Side-chain swaps in a minibinder against a Sphingobacterium GLPGLI family protein

A loop tyrosine stood out at this site on the target, a GLPGLI family protein from Sphingobacterium, because both helices of a 73-residue minibinder gathered around it. The structures and binding effects described here may be plausible, but all were predicted and none was measured.

Target sequence: MKVLRLIPLLFLFSFCRQQSESKKEANIIYRIGFEYIELSFDESGQAKAKTGRSNSIGEDKFLAESTTDSTTFFIKNSPLFFRKLERLREKQVESAKGYSRTQILLNDSLYFDTKMYSADFWDIYSIISDGIPMDFNPFKTRKFE

Starting binder: PSEKERLIQKIKDIIKAMIKAIKDFKEYLAEMKKKGVSKDEPEVKYTNNTFKLYMDSRMKELIRTMKELEKVL

In silico complex, binder last:
């Protein structure tokens, strides 16, 4: 009698474990001066890009500003990006010297943050770079308006 | 603060940030020279490029802010 009631609970635990696998979403935020570009995408490759301006003078604060342009697009190699993203996890993020700031949020949590050149970031970013519209790709055109 | 006072303070803050960036950049170049790091190294190229973009962005905002101030004088 009591043993038969435990079997449904075991199925529930297995089912919950399978459902606990998270969908991965990334935001790449590039800031320089009063300008920013934000790329938002998931493993499916569904993506959005925004450009805008900040009213903030401080490098460490991101205050409300106007979005000047936005678009949607598709990232063909998105799953490969997420698989290689773990290589950045061990990189330093604390430098007082630098004129730009690159942040990656993974599932809304800060994952990577640098003001310096990062060869590993550049290598991983190259996986998705060709899919990003030119006006929203700071590392290919370096265009800010 | 009035709109005029706000714009004047913003201009001052932009100028201070640009002066600090120039000082920090000169210190960075001196440090790289002391370490024997080539100007052709990717890190040095990246820092040079981002410094130029940073200064351009600050200059454009300075000009924009000065034009806004002119409208309220």
């Amino acid at each position: 009698m009591k043993v038969l009631r435990l079997i449904p609970l075991l199925f529930l635990f297995s089912f919950c474990r399978q459902q606990s696998e998270s969908k991965k979403e990334a935001n790449i935020i590039y800031r320089i001066g009063f300008e920013y570009i934000e790329l938002s995408f998931d493993e499916s490759g569904q993506a959005k890009a925004k450009t805008g301006r900040s009213n903030s003078i401080g490098e460490d604060k991101f205050l409300a500003e106007s979005t000047t342009d936005s678009t949607t697009f598709f990232i063909k190699n998105s799953p490969l990006f997420f698989r290689k993203l773990e290589r950045l996890r061990e990189k330093q993020v604390e430098s007082a010297k630098g004129y730009s700031r690159t942040q990656i949020l993974l599932n809304d949590s800060l994952y990577f943050d640098t003001k310096m050149y990062s060869a590993d970031f550049w290598d991983i970013y190259s996986i998705i770079s060709d899919g990003i519209p030119m006006d929203f790709n700071p590392f290919k055109t370096r265009k800010f308006e | 603060p009035s709109e005029k006072e706000r714009l004047i303070q913003k201009i001052k803050d932009i100028i201070k940030a640009m002066i600090k960036a120039i000082k920090d950049f000169k210190e960075y170049l001196a440090e790289m020279k002391k370490k024997g790091v080539s100007k052709d190294e990717p890190e040095v190229k990246y820092t040079n490029n981002t410094f130029k973009l940073y200064m351009d962005s600050r200059m454009k905002e300075l000009i924009r802010t000065m034009k806004e101030l002119e409208k309220v004088l």

That tyrosine was target Y99, and the binder also rested on target I32, F34 and Y117. Each step applied its swaps to the baseline, the best design up to that point.

Step 1. T47Y enlarged a helix 2 threonine that lay against target Y99. The variant was dropped, as it was predicted to bind far worse. It could not be placed reliably on the target, so its contacts were unknown; a second ring may have crowded Y99.

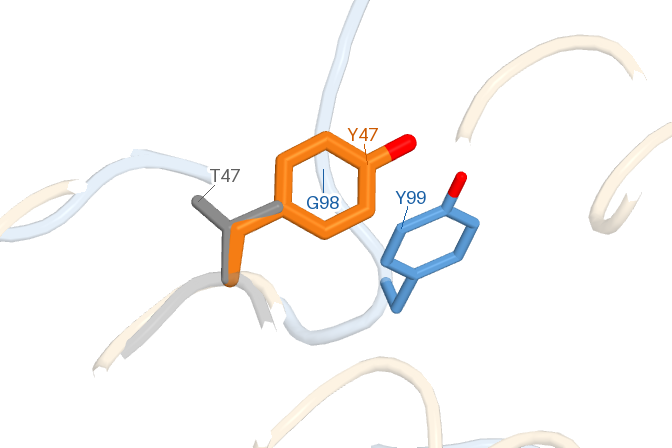
T47Y overlaid on the earlier pose near target G98 and Y99, with the old side chain gray, the new one orange and target residues blue. Each close-up shows one of several predicted models, with close polar atoms joined by dashes; the text follows the consensus of the predictions, so the two can differ.

Step 2. Y46D replaced a tyrosine that touched target Y117 and hydrogen-bonded to S100, while R64Y removed a positive charge near target R53. The pair amounted to a large downgrade in predicted binding. No dependable complex emerged. Losing the ring at binder position 46 was a plausible cause, though neither swap was tested alone.

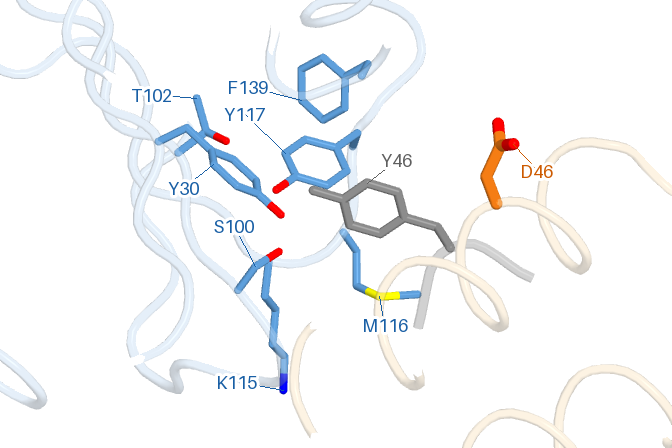
Y46D beside target S100, M116 and Y117.

Step 3. I14L and E61Q changed residues on helices 1 and 2 that both touched target F34; the glutamate also formed a salt bridge with target R53. With both in place, modelled binding was far weaker than the baseline's. The binder's placement was uncertain, but neutral glutamine could not have kept the salt bridge, which may have contributed.

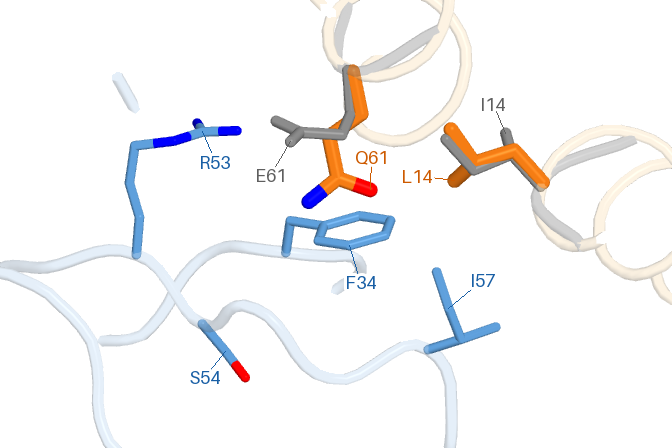
E61Q and I14L overlaid on the earlier pose near target F34 and R53.

Step 4. N49F replaced a helix 2 asparagine that only grazed target R142. This variant was a keeper, predicted to bind better, and became the baseline. The new ring settled against target P138, F139 and F144, probably burying a nonpolar loop surface that the small amide had left uncovered.

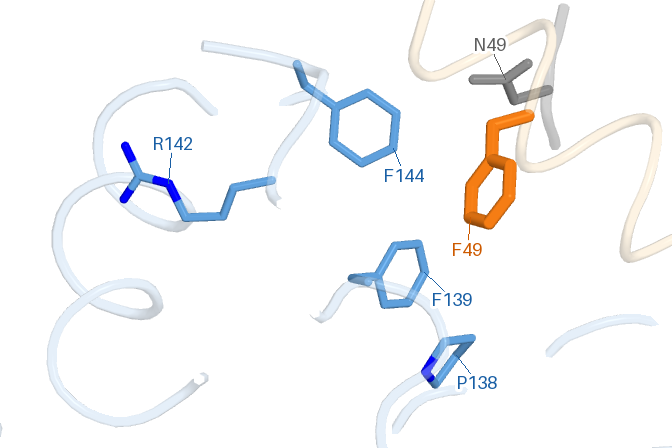
N49F among target P138, F139, R142 and F144.

Step 5. F49N took that ring off the loop, and T50E replaced a threonine resting on target S100. The prediction was essentially neutral, so the baseline stayed. Binder N49 touched target R142, while E50 formed a salt bridge with that arginine and hydrogen bonds to target Y30 and S100. These polar links may have offset the lost packing.

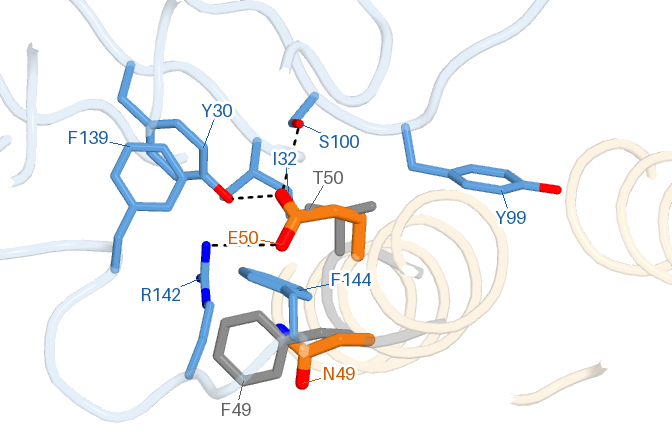
T50E and F49N near target Y30, S100 and R142.

Step 6. Y46E removed the ring that met target S100, Y117, W122 and F144, and T50Y enlarged the threonine beside S100. With these swaps, expected binding fell far below the baseline's. No trustworthy pose was available to explain it, although a ring at binder position 50 apparently could not stand in for one at 46.

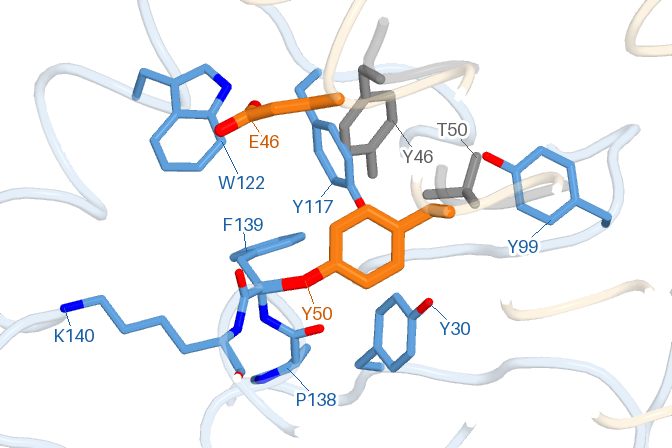
Y46E and T50Y near target Y99, Y117 and W122.

Step 7. F25H changed a helix 1 ring lying on target Y99, and L53Q changed a helix 2 leucine touching target I32. The variant was predicted to bind far better and became the baseline. Binder H25 stayed against Y99 and hydrogen-bonded to it through its side chain. Binder Q53 kept I32 and added hydrogen bonds to target Y30 and the P138 backbone. Adding polar bonds while preserving packing likely helped, but the credit belonged to the pair.

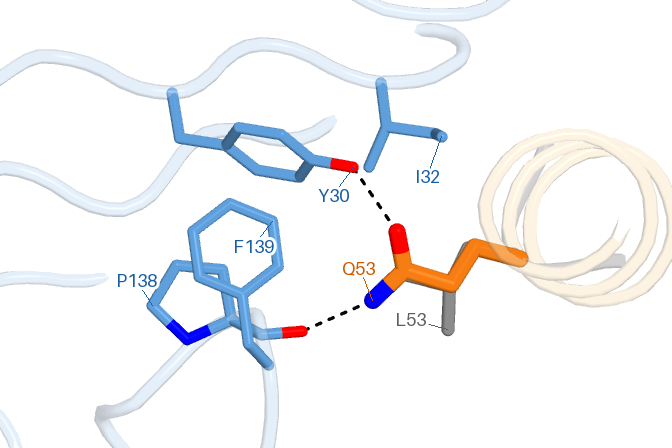
L53Q beside target Y30, I32 and P138.

Step 8. T50L replaced the threonine touching target Y99 and S100, and Y54I replaced a ring spanning target I32, G33 and Y99. Together they were a steep downgrade in computed binding. Binder L50 kept only S100, I54 no longer reached G33, and Q53 lost its hydrogen bond to target Y30. The branched hydrocarbons may have fitted poorly and shifted their neighbours.

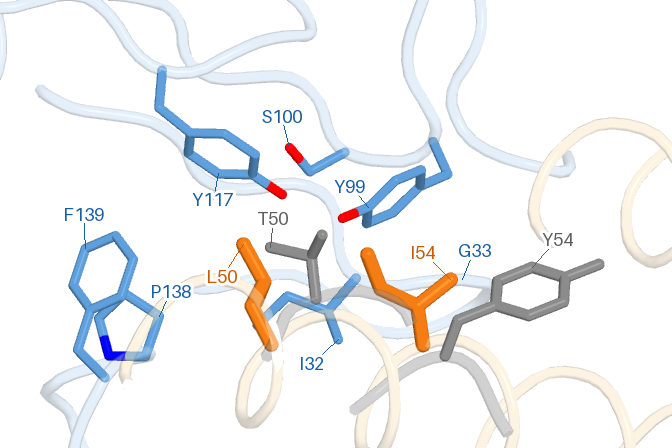
Y54I and T50L near target I32, G33, Y99 and S100.

Step 9. Q53Y replaced the glutamine bonded to target Y30 and P138, and S57L replaced a serine bonded to target E35. With both present, predicted binding was much weaker than the baseline's. Binder Y53 lay against target I32 and P138, and L57 against I32 and E35, but the hydrogen bonds were gone, as was binder K60's salt bridge to E35. Bulk seemed a poor substitute for polar partners.

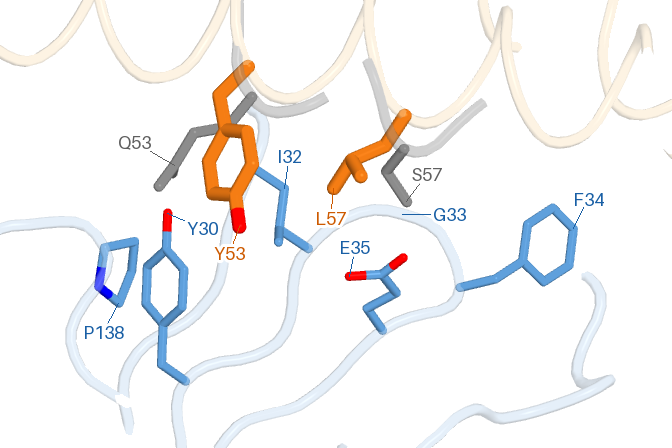
Q53Y and S57L near target Y30, I32, E35 and P138.

Step 10. Q53F exchanged the same bridging glutamine, while R64Q neutralized the arginine near target R53. The variant was discarded, with far worse modelled binding. Binder F53 touched target I32 and P138, and Q64 made no lasting contact. Any relief of charge repulsion was probably outweighed by the lost glutamine bonds and the lost polar links to target E35.

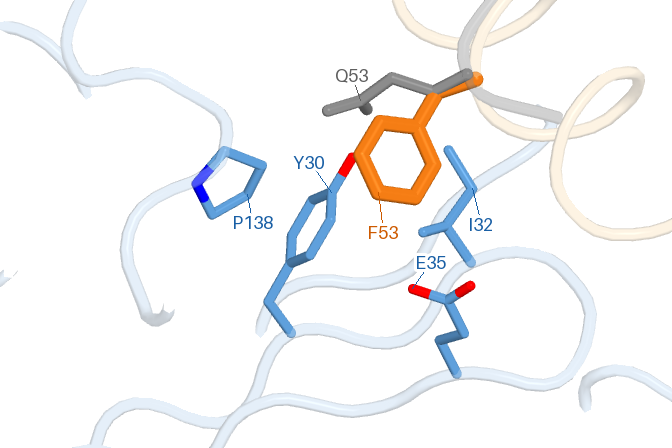
Q53F beside target Y30, I32, E35 and P138.

Step 11. Y46W enlarged the ring set among target M116, Y117, F139 and F144, and Q53M removed the amide linking target Y30 and P138. This was a downgrade in predicted binding. Binder W46 kept the aromatic neighbours but lost M116, while M53 touched I32 and P138 without hydrogen bonding. Either loss could have mattered.

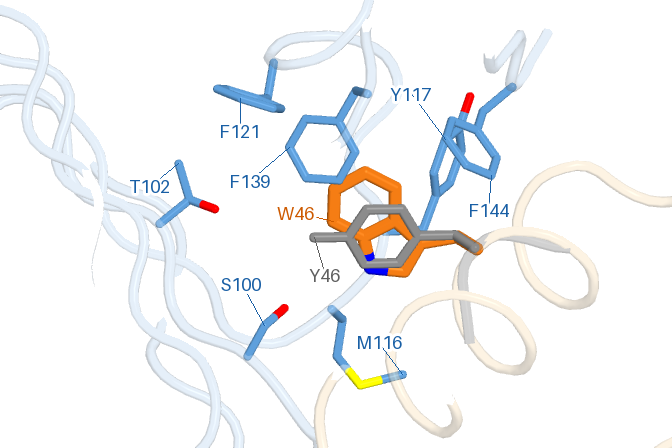
Y46W among target M116, Y117, F139 and F144.

Step 12. K45R replaced a helix 2 lysine that skimmed target K143, F144 and E145, and R58N shortened an arginine lying on target F34. With these in place, computed binding was stronger, and the variant became the baseline. Binder R45 lay against F144 and hydrogen-bonded to the K143 and E145 backbone, while N58 retained F34. Arginine's broad hydrogen-bonding head plausibly secured the target's tail, although its share was not isolated.

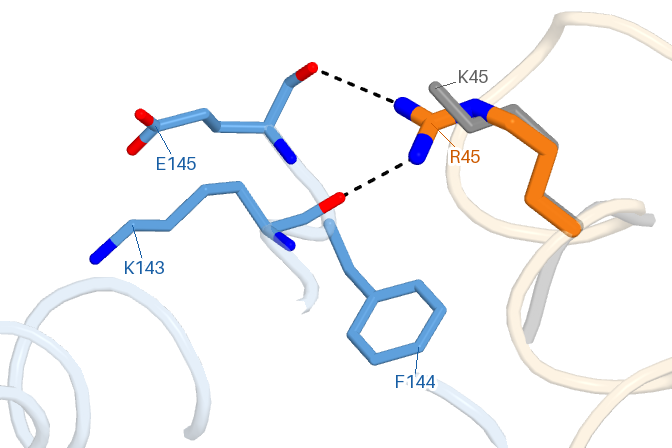
K45R beside target K143, F144 and E145.

Step 13. T50E, now alone, replaced the threonine against target S100. The variant was dropped for worse predicted binding. Binder E50 touched target Y99 and hydrogen-bonded to S100, but lacked the R142 salt bridge of step 5, and binder Q53 lost its bonds to target Y30 and P138. With binder F49 and Q53 nearby, glutamate seemed to disrupt more than it added.

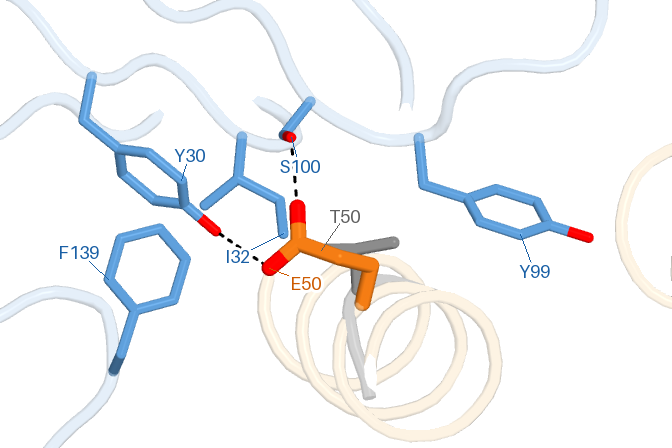
T50E near target Y30, Y99 and S100.

Step 14. F49Y added a hydroxyl to the ring touching target F139, R142 and F144. It was a neutral swap for modelled binding and was not carried forward. The tyrosine kept those contacts and hydrogen-bonded to the target P138 backbone. That bond may only have repaid the cost of stripping water from the hydroxyl.

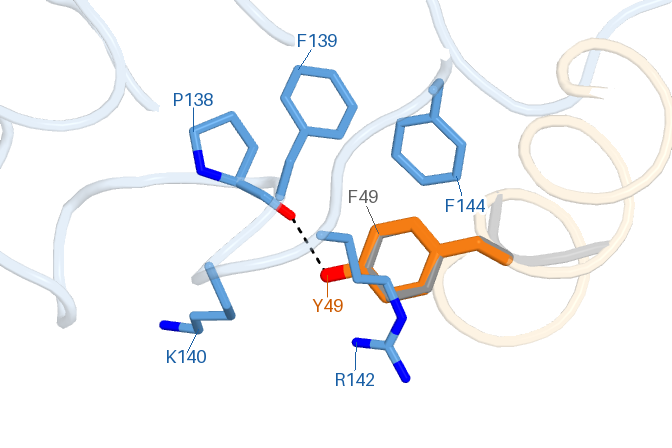
F49Y among target P138, F139, R142 and F144.

Step 15. I14Q put a polar residue where isoleucine touched target F34, and F49W enlarged the ring on target F139, R142 and F144. With this pair, expected binding was far weaker than the baseline's. Binder Q14 had no stable contact, W49 traded R142 for P138, and R45 lost its bond to target K143. Lost nonpolar packing, an oversized ring or both could have been responsible.

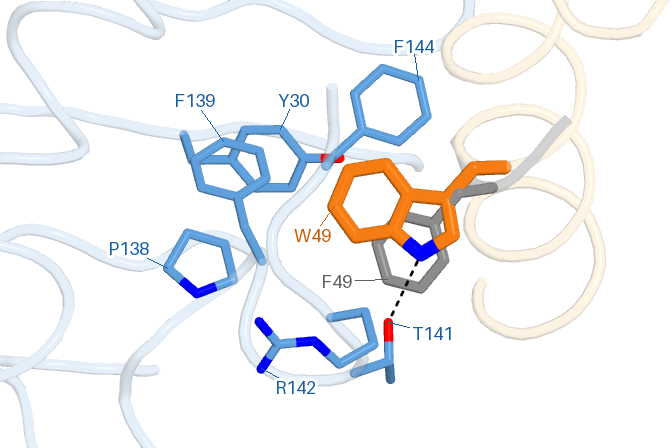
F49W near target P138, F139 and F144.

Step 16. H25F and Q53L restored the starting residues where side chains had hydrogen-bonded to target Y99, Y30 and P138. The variant was set aside, predicted to bind far worse. Binder F25 kept its packing and backbone bond with Y99, but L53 touched only target I32. This supported the value of the polar pair without separating its members.

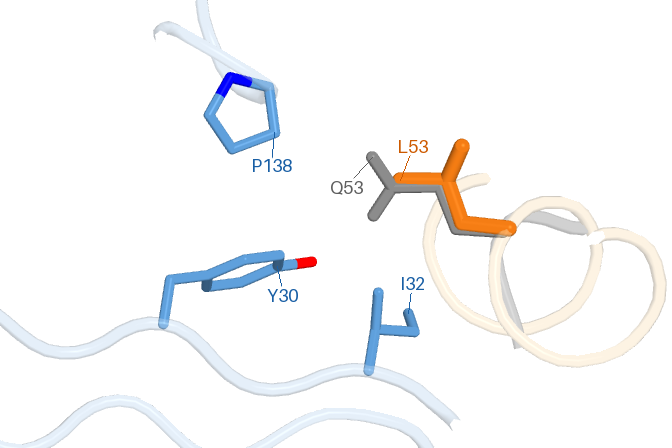
Q53L beside target Y30, I32 and P138.

Step 17. Y28F altered a helix 1 residue with no persistent target contact, and E43K reversed a charge resting on target Y117. The pair was neutral in the predictions, and the baseline stayed. Binder F28 remained out of contact and K43 still touched Y117, suggesting that this contact depended little on charge.

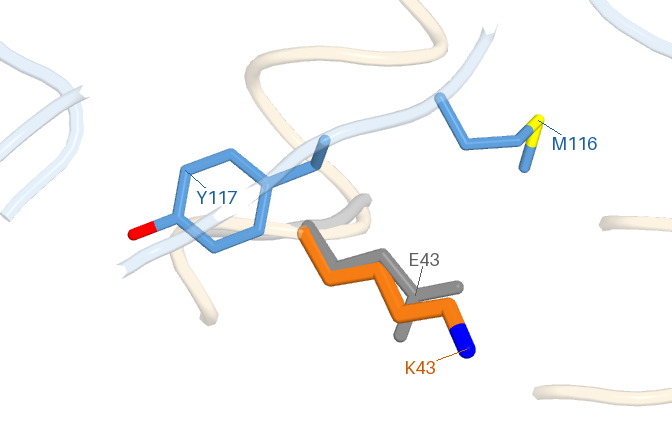
E43K beside target M116 and Y117.

Step 18. R64E reversed the charge of the arginine lying against target R53. With it in place, predicted binding was about the same, and the baseline was retained. Binder E64 formed no lasting contact, so removing the repulsion may simply have balanced the lost packing.

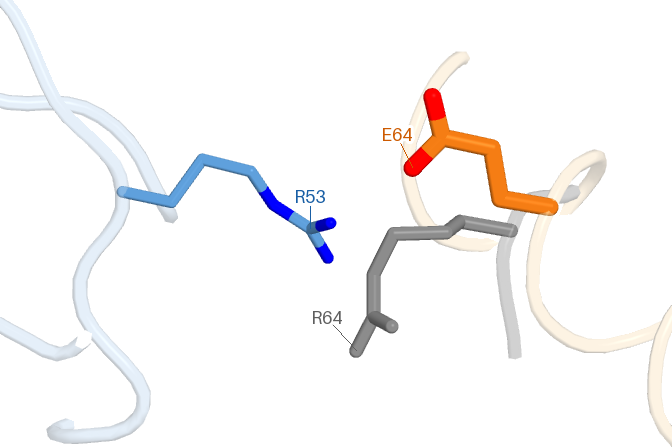
R64E near target R53.

The best design overall came from step 12. It carried F25H, K45R, N49F, L53Q and R58N, and was predicted to bind far better than the start.

Final binder: PSEKERLIQKIKDIIKAMIKAIKDHKEYLAEMKKKGVSKDEPEVRYTNFTFKQYMDSNMKELIRTMKELEKVL

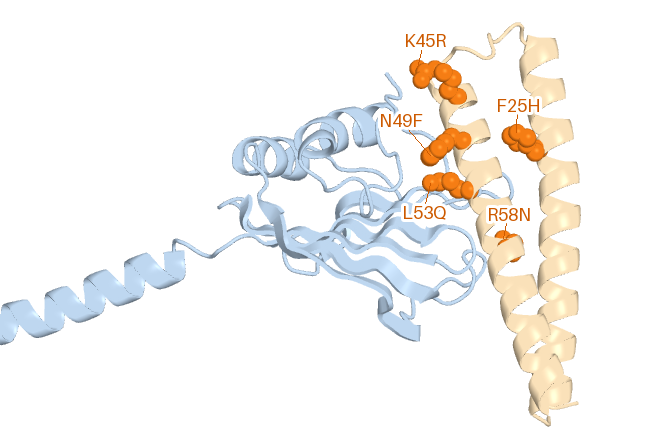
The whole final complex, with the target pale blue, the binder pale orange and side chains that differ from the start as orange spheres.

The predictions favored a binder that combined aromatic packing with well-placed hydrogen bonds. Binder position 49 did best with phenylalanine or tyrosine against target F139 and F144. Histidine at 25, on target Y99, was favored together with glutamine at 53, which linked target Y30 to the P138 backbone. Arginine at 45, reaching the backbone of the target's tail, was favored together with asparagine at 58.

The best model also kept small threonines at binder positions 47 and 50, tyrosines at 46 and 54, serine at 57 for target E35, and I14 and E61 around target F34 and R53. Apart from the threonines, the evidence for these came only from paired swaps. The predictions disfavored a bulky ring at 47, glutamate at 50 alongside F49 and Q53, and every combination that replaced Y46 or exchanged Q53 for a more hydrophobic residue. Charge reversals at binder positions 43 and 64 made little predicted difference.